Substitutions in a minibinder against a LytTr family transcriptional regulator

The starting design was an 82-residue minibinder that sat against a LytTr family transcriptional regulator from Cytophagales, pairing a short strand with one of the target's strands and laying helices on the surrounding surface. All structures here were computed, and each change in binding reflects a prediction for that variant's interface, not a measurement.

Target sequence: MRATVVTHPLSKGHVEKLAGQFSMSDLTLPFWGCRKKMPMHRIVRLEGEGNYTLFHFSDGSQLIVSLTLKKMESRLSPKVFARLHKKNIINLLYLDSVHPSQQQLSVSLINGDRVEVSRRKASRFIKHLKGFQQELSMLNTVEPVS

Starting design: VSDKDLTPEELERERRDDRELRRLLRRFFDPELTEKIVALFRTNRRIFRKLGMDPGIVAVKLAPGSTDPFLRESNAEPMAAL

Folding the sequences together gives this model.
């Protein structure tokens, strides 16, 4: 199955509109004894490494925080963020294509990243993607009338 | 906080945490800078643990031309000053 779930190019305004339509809020992160908020829609992918999470942002920037991927997952919008692997969460807004294979399902993201989907998570991911695509299709059929 | 204030079990957990962090940092930084960041964050983690706080952001790598105010502010904050 090949899925192209988001139109290209993803301008800042387009992603912000889609983020609003999926009820994505700011992500709160700890910062030197206080908390700061960042726009969740700028996250393309998260990788877990033990007690740390690596963020990949749409502008190519990267951030390492001292929180586990499991803790990060609970703070993310479940509609648009999908756990593909024990160590990987992707933002479906940046999904380019899905690559079926007898051995291993994988996805390509708009930033060029390729992420494998674990065999145990493949069925749930496909169901999640179908629901996301249906919701995105409904939003794209509403045209502004001038 | 020094090594003398930690149990052997705490030191081993800390060494594991350092290896995890080093593995991520090595993707972006040379070994010399990586070890500086690991050492600085180790000190911060010990301090925040005594205070019951999360240490938070460890490192930011800004893309060229990034204008994201959160990432730019995070890159300029005390982690870089330690």

The binder's V58, A59 and K61 made backbone hydrogen bonds along the target strand carrying Q62 and I64. Its first helix covered target Y52, L54 and I64, with salt bridges to target E47 and E49 alongside. The second helix reached target Y52 and W32, while the third lay over target F31, W32 and the stretch from K36 to M38. Each trial was compared with the best design up to that point, called the working design.

Trial 1 made L25Y in the first helix, and predicted affinity fell. Both leucine and tyrosine packed against target I64, while elsewhere a few contacts formed and binder F41 left target S66. The larger, more polar ring may have suited this spot less well, but the contacts gave no clear explanation.

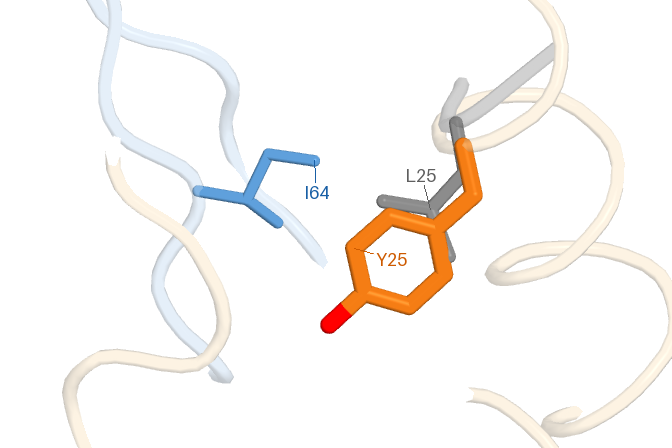
L25Y beside target I64, with the old side chain in gray, the new one in orange and the target in blue. Only one of the repeated predictions is pictured each time, with dashes for its possible hydrogen bonds; the description keeps to bonds found in a majority of the models.

In trial 2, F70D in the third helix came out behind in the prediction. The phenylalanine had rested against target L29, K36, K37 and M38, whereas aspartate reached only M38. Despite the nearby lysines, a negative charge was a poor exchange, probably because their aliphatic stems form part of a surface better covered by a large nonpolar group.

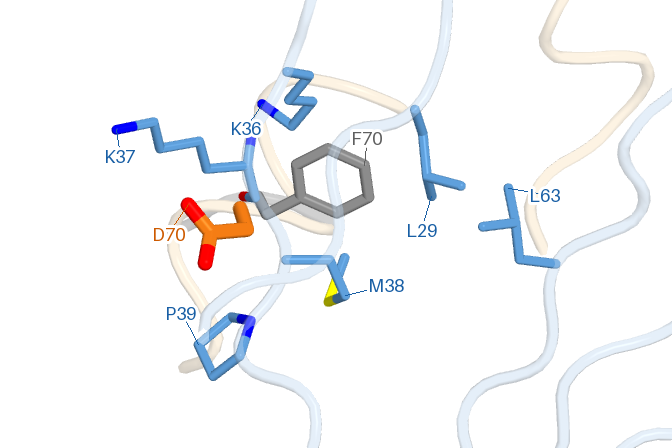
F70D among target L29, K36, K37, M38, P39 and L63.

Trial 3 combined A59T, E77K and L82F, leaving predicted affinity about the same. In the binder strand, T59 kept the backbone bond to target I64 and added packing against it. Near the binder's C terminus, K77 gave up target F31 and W32, and F82 gave up W32. Either these contacts mattered little or the gain offset the losses. The substitutions were not kept.

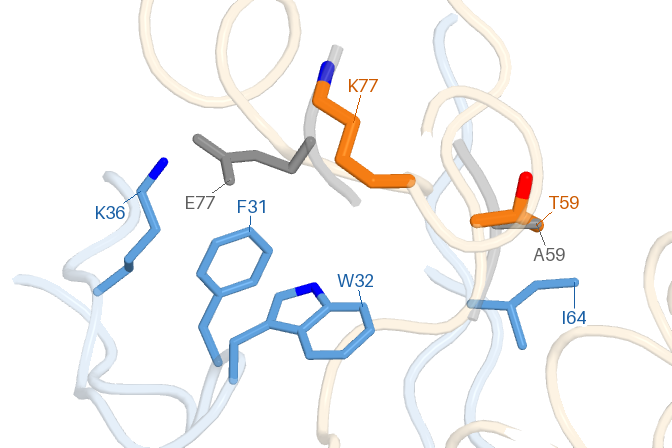
A59T and E77K with target F31, W32, K36 and I64.

With L24R, A63T and L82H in trial 4, predicted affinity fell sharply. The binder could no longer be placed reliably, so its new contacts were unknown. Binder L24 had lain against target E49, L54 and I64, A63 against target G60 and S61, and L82 against target W32. Putting a charge into the largely hydrophobic seat of L24 was a plausible cause, though that substitution was never tested alone.

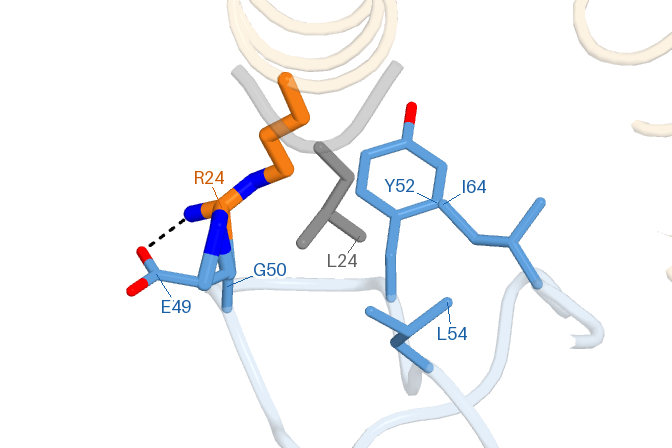
L24R with target E49, G50, Y52, L54 and I64.

Trial 5 introduced R23L, A59E and E73L, and predicted affinity decreased. Binder L23 still touched target E49 but could not form the arginine's salt bridge, and L73 lost both the packing and the salt bridge with target K36. E59 lay against target L63, without the former backbone bond to I64. The binder also shifted, and its G56 lost a backbone bond to target S66. Lost charge pairs and disturbed strand pairing could each have contributed.

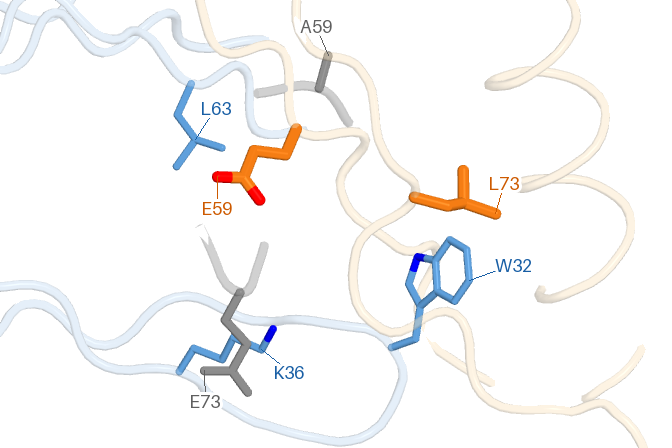
A59E and E73L near target W32, K36 and L63.

D17E, in trial 6, came out ahead in the prediction and entered the working design. The aspartate in the first helix had hydrogen-bonded to target N51. Glutamate instead packed against N51 and Y52 and made a backbone hydrogen bond to Y52, while binder E20 gained a hydrogen bond to N51. Glutamate favors a helix more than aspartate does, which may have helped this segment settle against the target.

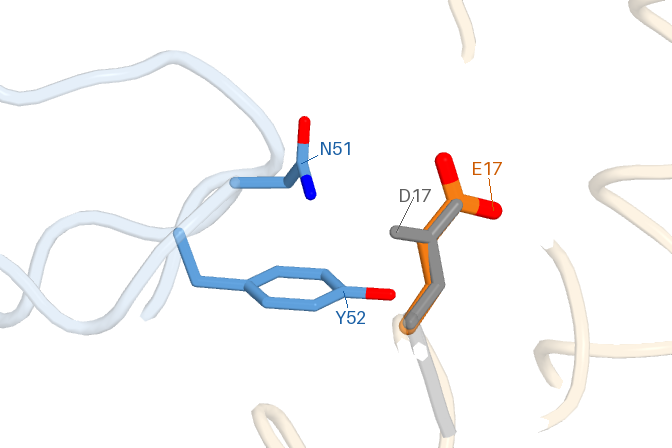
D17E beside target N51 and Y52.

Trial 7 brought together E17F, L62F and M79L, and predicted affinity held roughly level. Binder F17 retained packing with target N51 and the backbone bond to Y52. F62, replacing a loop leucine that had only grazed the target, packed against target Q62 and I64 and bonded to the Q62 backbone. On the other hand, binder L79 lost target W32, and G56 lost its bond to target S66. These changes may have cancelled out, and none was carried forward.

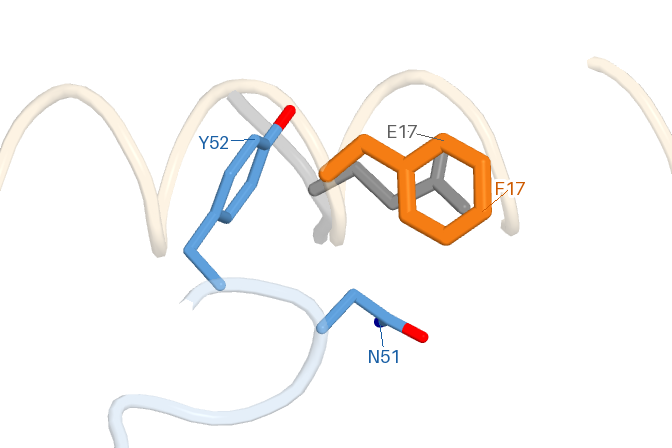
E17F with target N51 and Y52.

In trial 8, G56Q changed the loop leading into the binder strand, and predicted affinity decreased. Glutamine kept the backbone bond to target S66 and added packing against target P30 and L67, but binder D54 lost P30 and F70 lost target K37. Glycine can adopt backbone angles that other residues find costly, so strain in the loop may have outweighed the added packing.

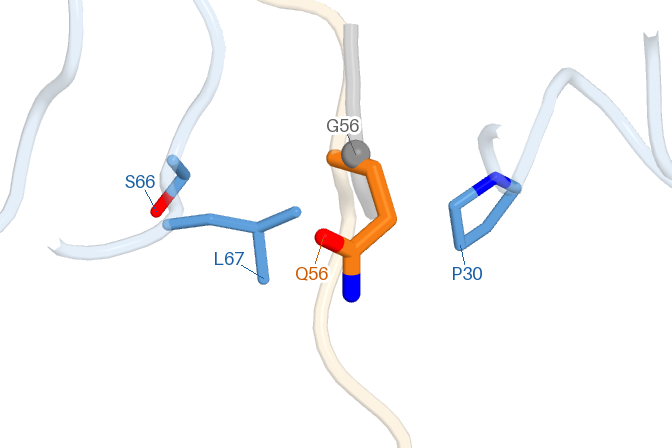
G56Q near target P30, S66 and L67.

Trial 9 shortened the next loop residue with I57V, which made little difference to predicted affinity and was not retained. Valine still packed against target F31 and L63, although the backbone bond that isoleucine made to target P30 in the working design disappeared. A smaller branched hydrophobic side chain appeared to be enough.

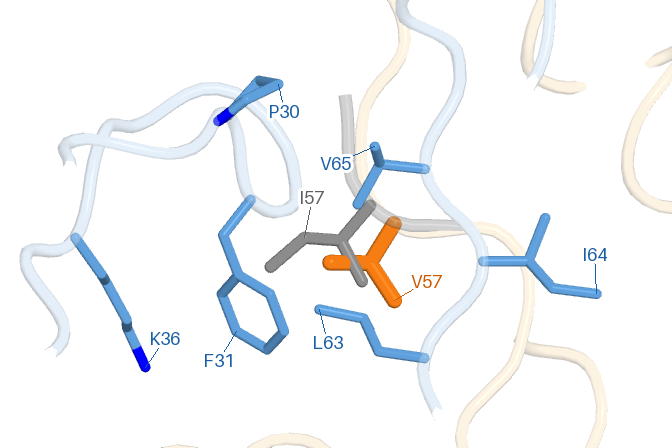
I57V among target P30, F31, K36, L63, I64 and V65.

The pairing of F28S and A63L in trial 10 came out behind in the prediction. Binder F28 had covered target L54 and Q62, whereas serine only brushed Q62. In the loop after the binder strand, leucine lost the alanine's packing against target G60 and its backbone bond to S61. The first site probably lost useful bulk and the second may have had too much, but their effects could not be separated.

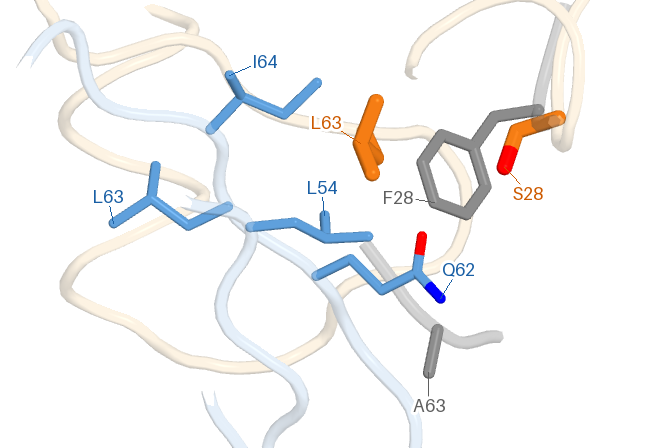
A63L and F28S with target L54, Q62, L63 and I64, the old binder laid onto the new pose.

Trial 11 tested E17A, and predicted affinity was essentially unchanged, so glutamate stayed. Alanine lost the packing with target N51 but kept both the packing and the backbone bond with Y52. The earlier gain at binder position 17 therefore seemed to owe more to replacing aspartate than to the length or charge of glutamate, in keeping with the tolerance of phenylalanine in trial 7.

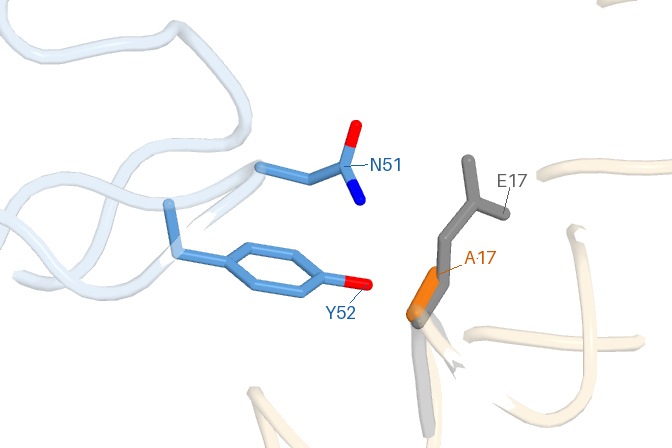
E17A beside target N51 and Y52.

Trial 12 made E20I and D54W, and the variant came out far behind in the prediction. Binder I20 still touched target E49 and Y52 but lost G50 and the glutamate's hydrogen bonds to N51. In the binder loop, W54 traded target P30 for packing and hydrogen bonds with target S66. Binder L24 also lost target L54 as the first helix's contacts rearranged. Losing a polar anchor, accommodating a bulky ring, or both could have been responsible.

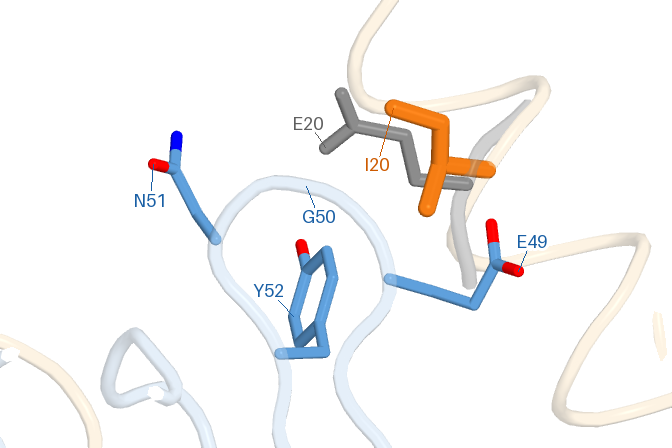
E20I with target E49, G50, N51 and Y52.

With F41D, D54E and E77M in trial 13, predicted affinity rose, and all three joined the working design. In the second helix, D41 gave up the phenylalanine's contact with target S66 but kept packing against Y52 and added a hydrogen bond to it. Binder E54 kept target P30, reached L67 and formed a salt bridge with R75. M77 exchanged the glutamate's salt bridge to target K36 for packing against W32 as well as F31, a surface suited to a flexible nonpolar side chain. No single substitution could be credited, and the gain came even though binder E17 lost its backbone bond to target Y52.

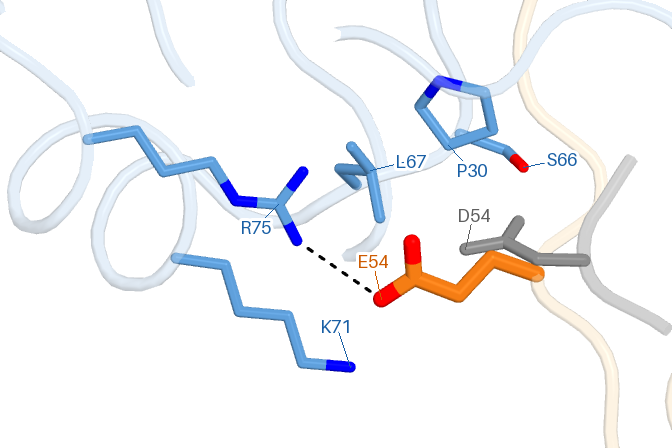
D54E among target P30, S66, L67, K71 and R75.

In trial 14, E20Q left predicted affinity about where it was and was not adopted. Like glutamate, glutamine packed against target E49, G50 and Y52 and hydrogen-bonded to the N51 backbone. This suggested that shape and hydrogen bonding mattered more than charge at binder position 20. The isoleucine of trial 12 could not have supplied that side-chain bond.

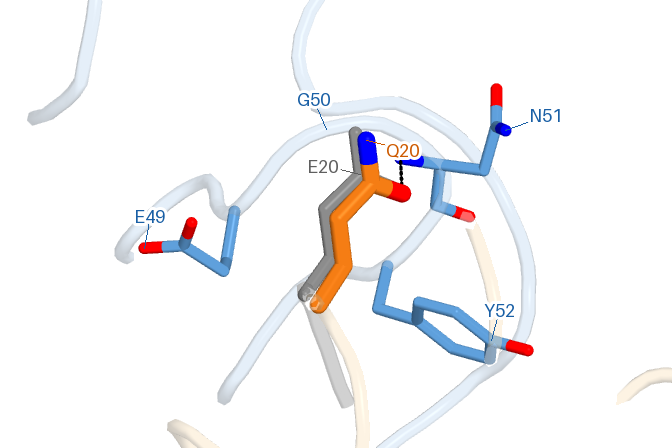
E20Q near target E49, G50, N51 and Y52.

Trial 15 combined F48Y and P78I; predicted affinity increased, and both were carried forward. In the working design, binder F48 had only skimmed target G33. Tyrosine packed against W32 and G33 and hydrogen-bonded to the W32 backbone, a bond its hydroxyl made possible. In the third helix, I78 added target F31 to the proline's contact with W32. Binder P55 and I57 also gained backbone bonds to target W32 and P30, respectively, although binder E54 lost its salt bridge. Together the substitutions appeared to close the binder more snugly around this aromatic patch.

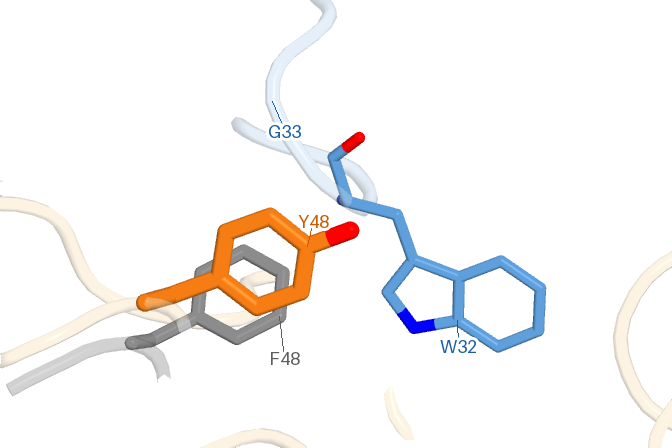
F48Y beside target W32 and G33.

Trial 16 made E12A, with no appreciable change in predicted affinity, and it was not kept. Neither residue at this position in the first helix made a lasting contact with the target, which probably explained the result.

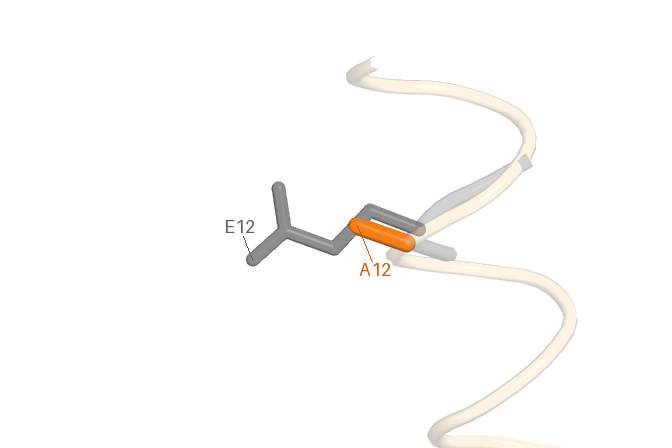
E12A, with no target residue close enough to be drawn.

The best design overall was the one from trial 15, which carried D17E, F41D, F48Y, D54E, E77M and P78I. It came out far ahead of the starting design in the prediction, and its interface was modelled with confidence.

Final design: VSDKDLTPEELERERREDRELRRLLRRFFDPELTEKIVALDRTNRRIYRKLGMEPGIVAVKLAPGSTDPFLRESNAMIMAAL

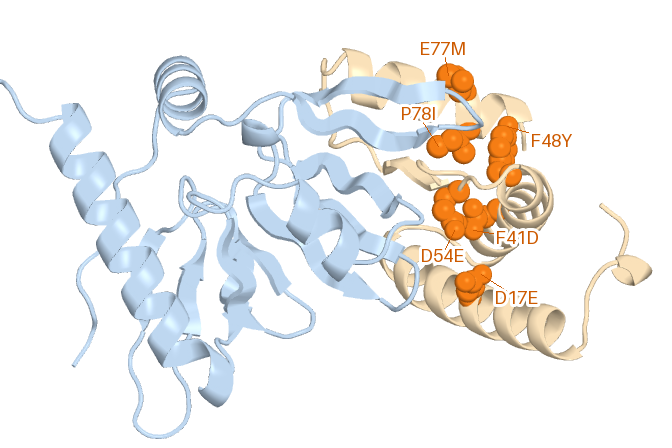
The whole final complex, with the target in pale blue, the binder in pale orange and the side chains that differ from the start as orange spheres.

Overall, the predictions favored a binder whose backbone paired with target Q62, I64 and S66 through binder positions 56 to 61, with glycine at 56 and isoleucine or valine at 57. Beside that pairing, they favored nonpolar cover for the surface around target L54 and I64, supplied by binder L24, L25 and F28, and a large hydrophobic side chain at binder position 70 over target K36 to M38. Target F31 and W32 were best served by binder Y48, M77 and I78, all introduced in combinations. Around target N51 and Y52, the favored designs had glutamate or glutamine at binder position 20, glutamate or alanine at 17, and a hydrogen-bonding aspartate at 41. They also kept salt bridges from binder R23, R27, D68 and E73 to target E49, E47, R42 and K36, respectively.

The predictions argued directly against aspartate at binder positions 17 and 70, tyrosine at 25 and glutamine at 56. Less certainly, because the evidence came from combined substitutions, they argued against arginine at 24, serine at 28, glutamate at 59, isoleucine at 20, tryptophan at 54, larger residues at 63, and removal of the salt bridges at 23 and 73.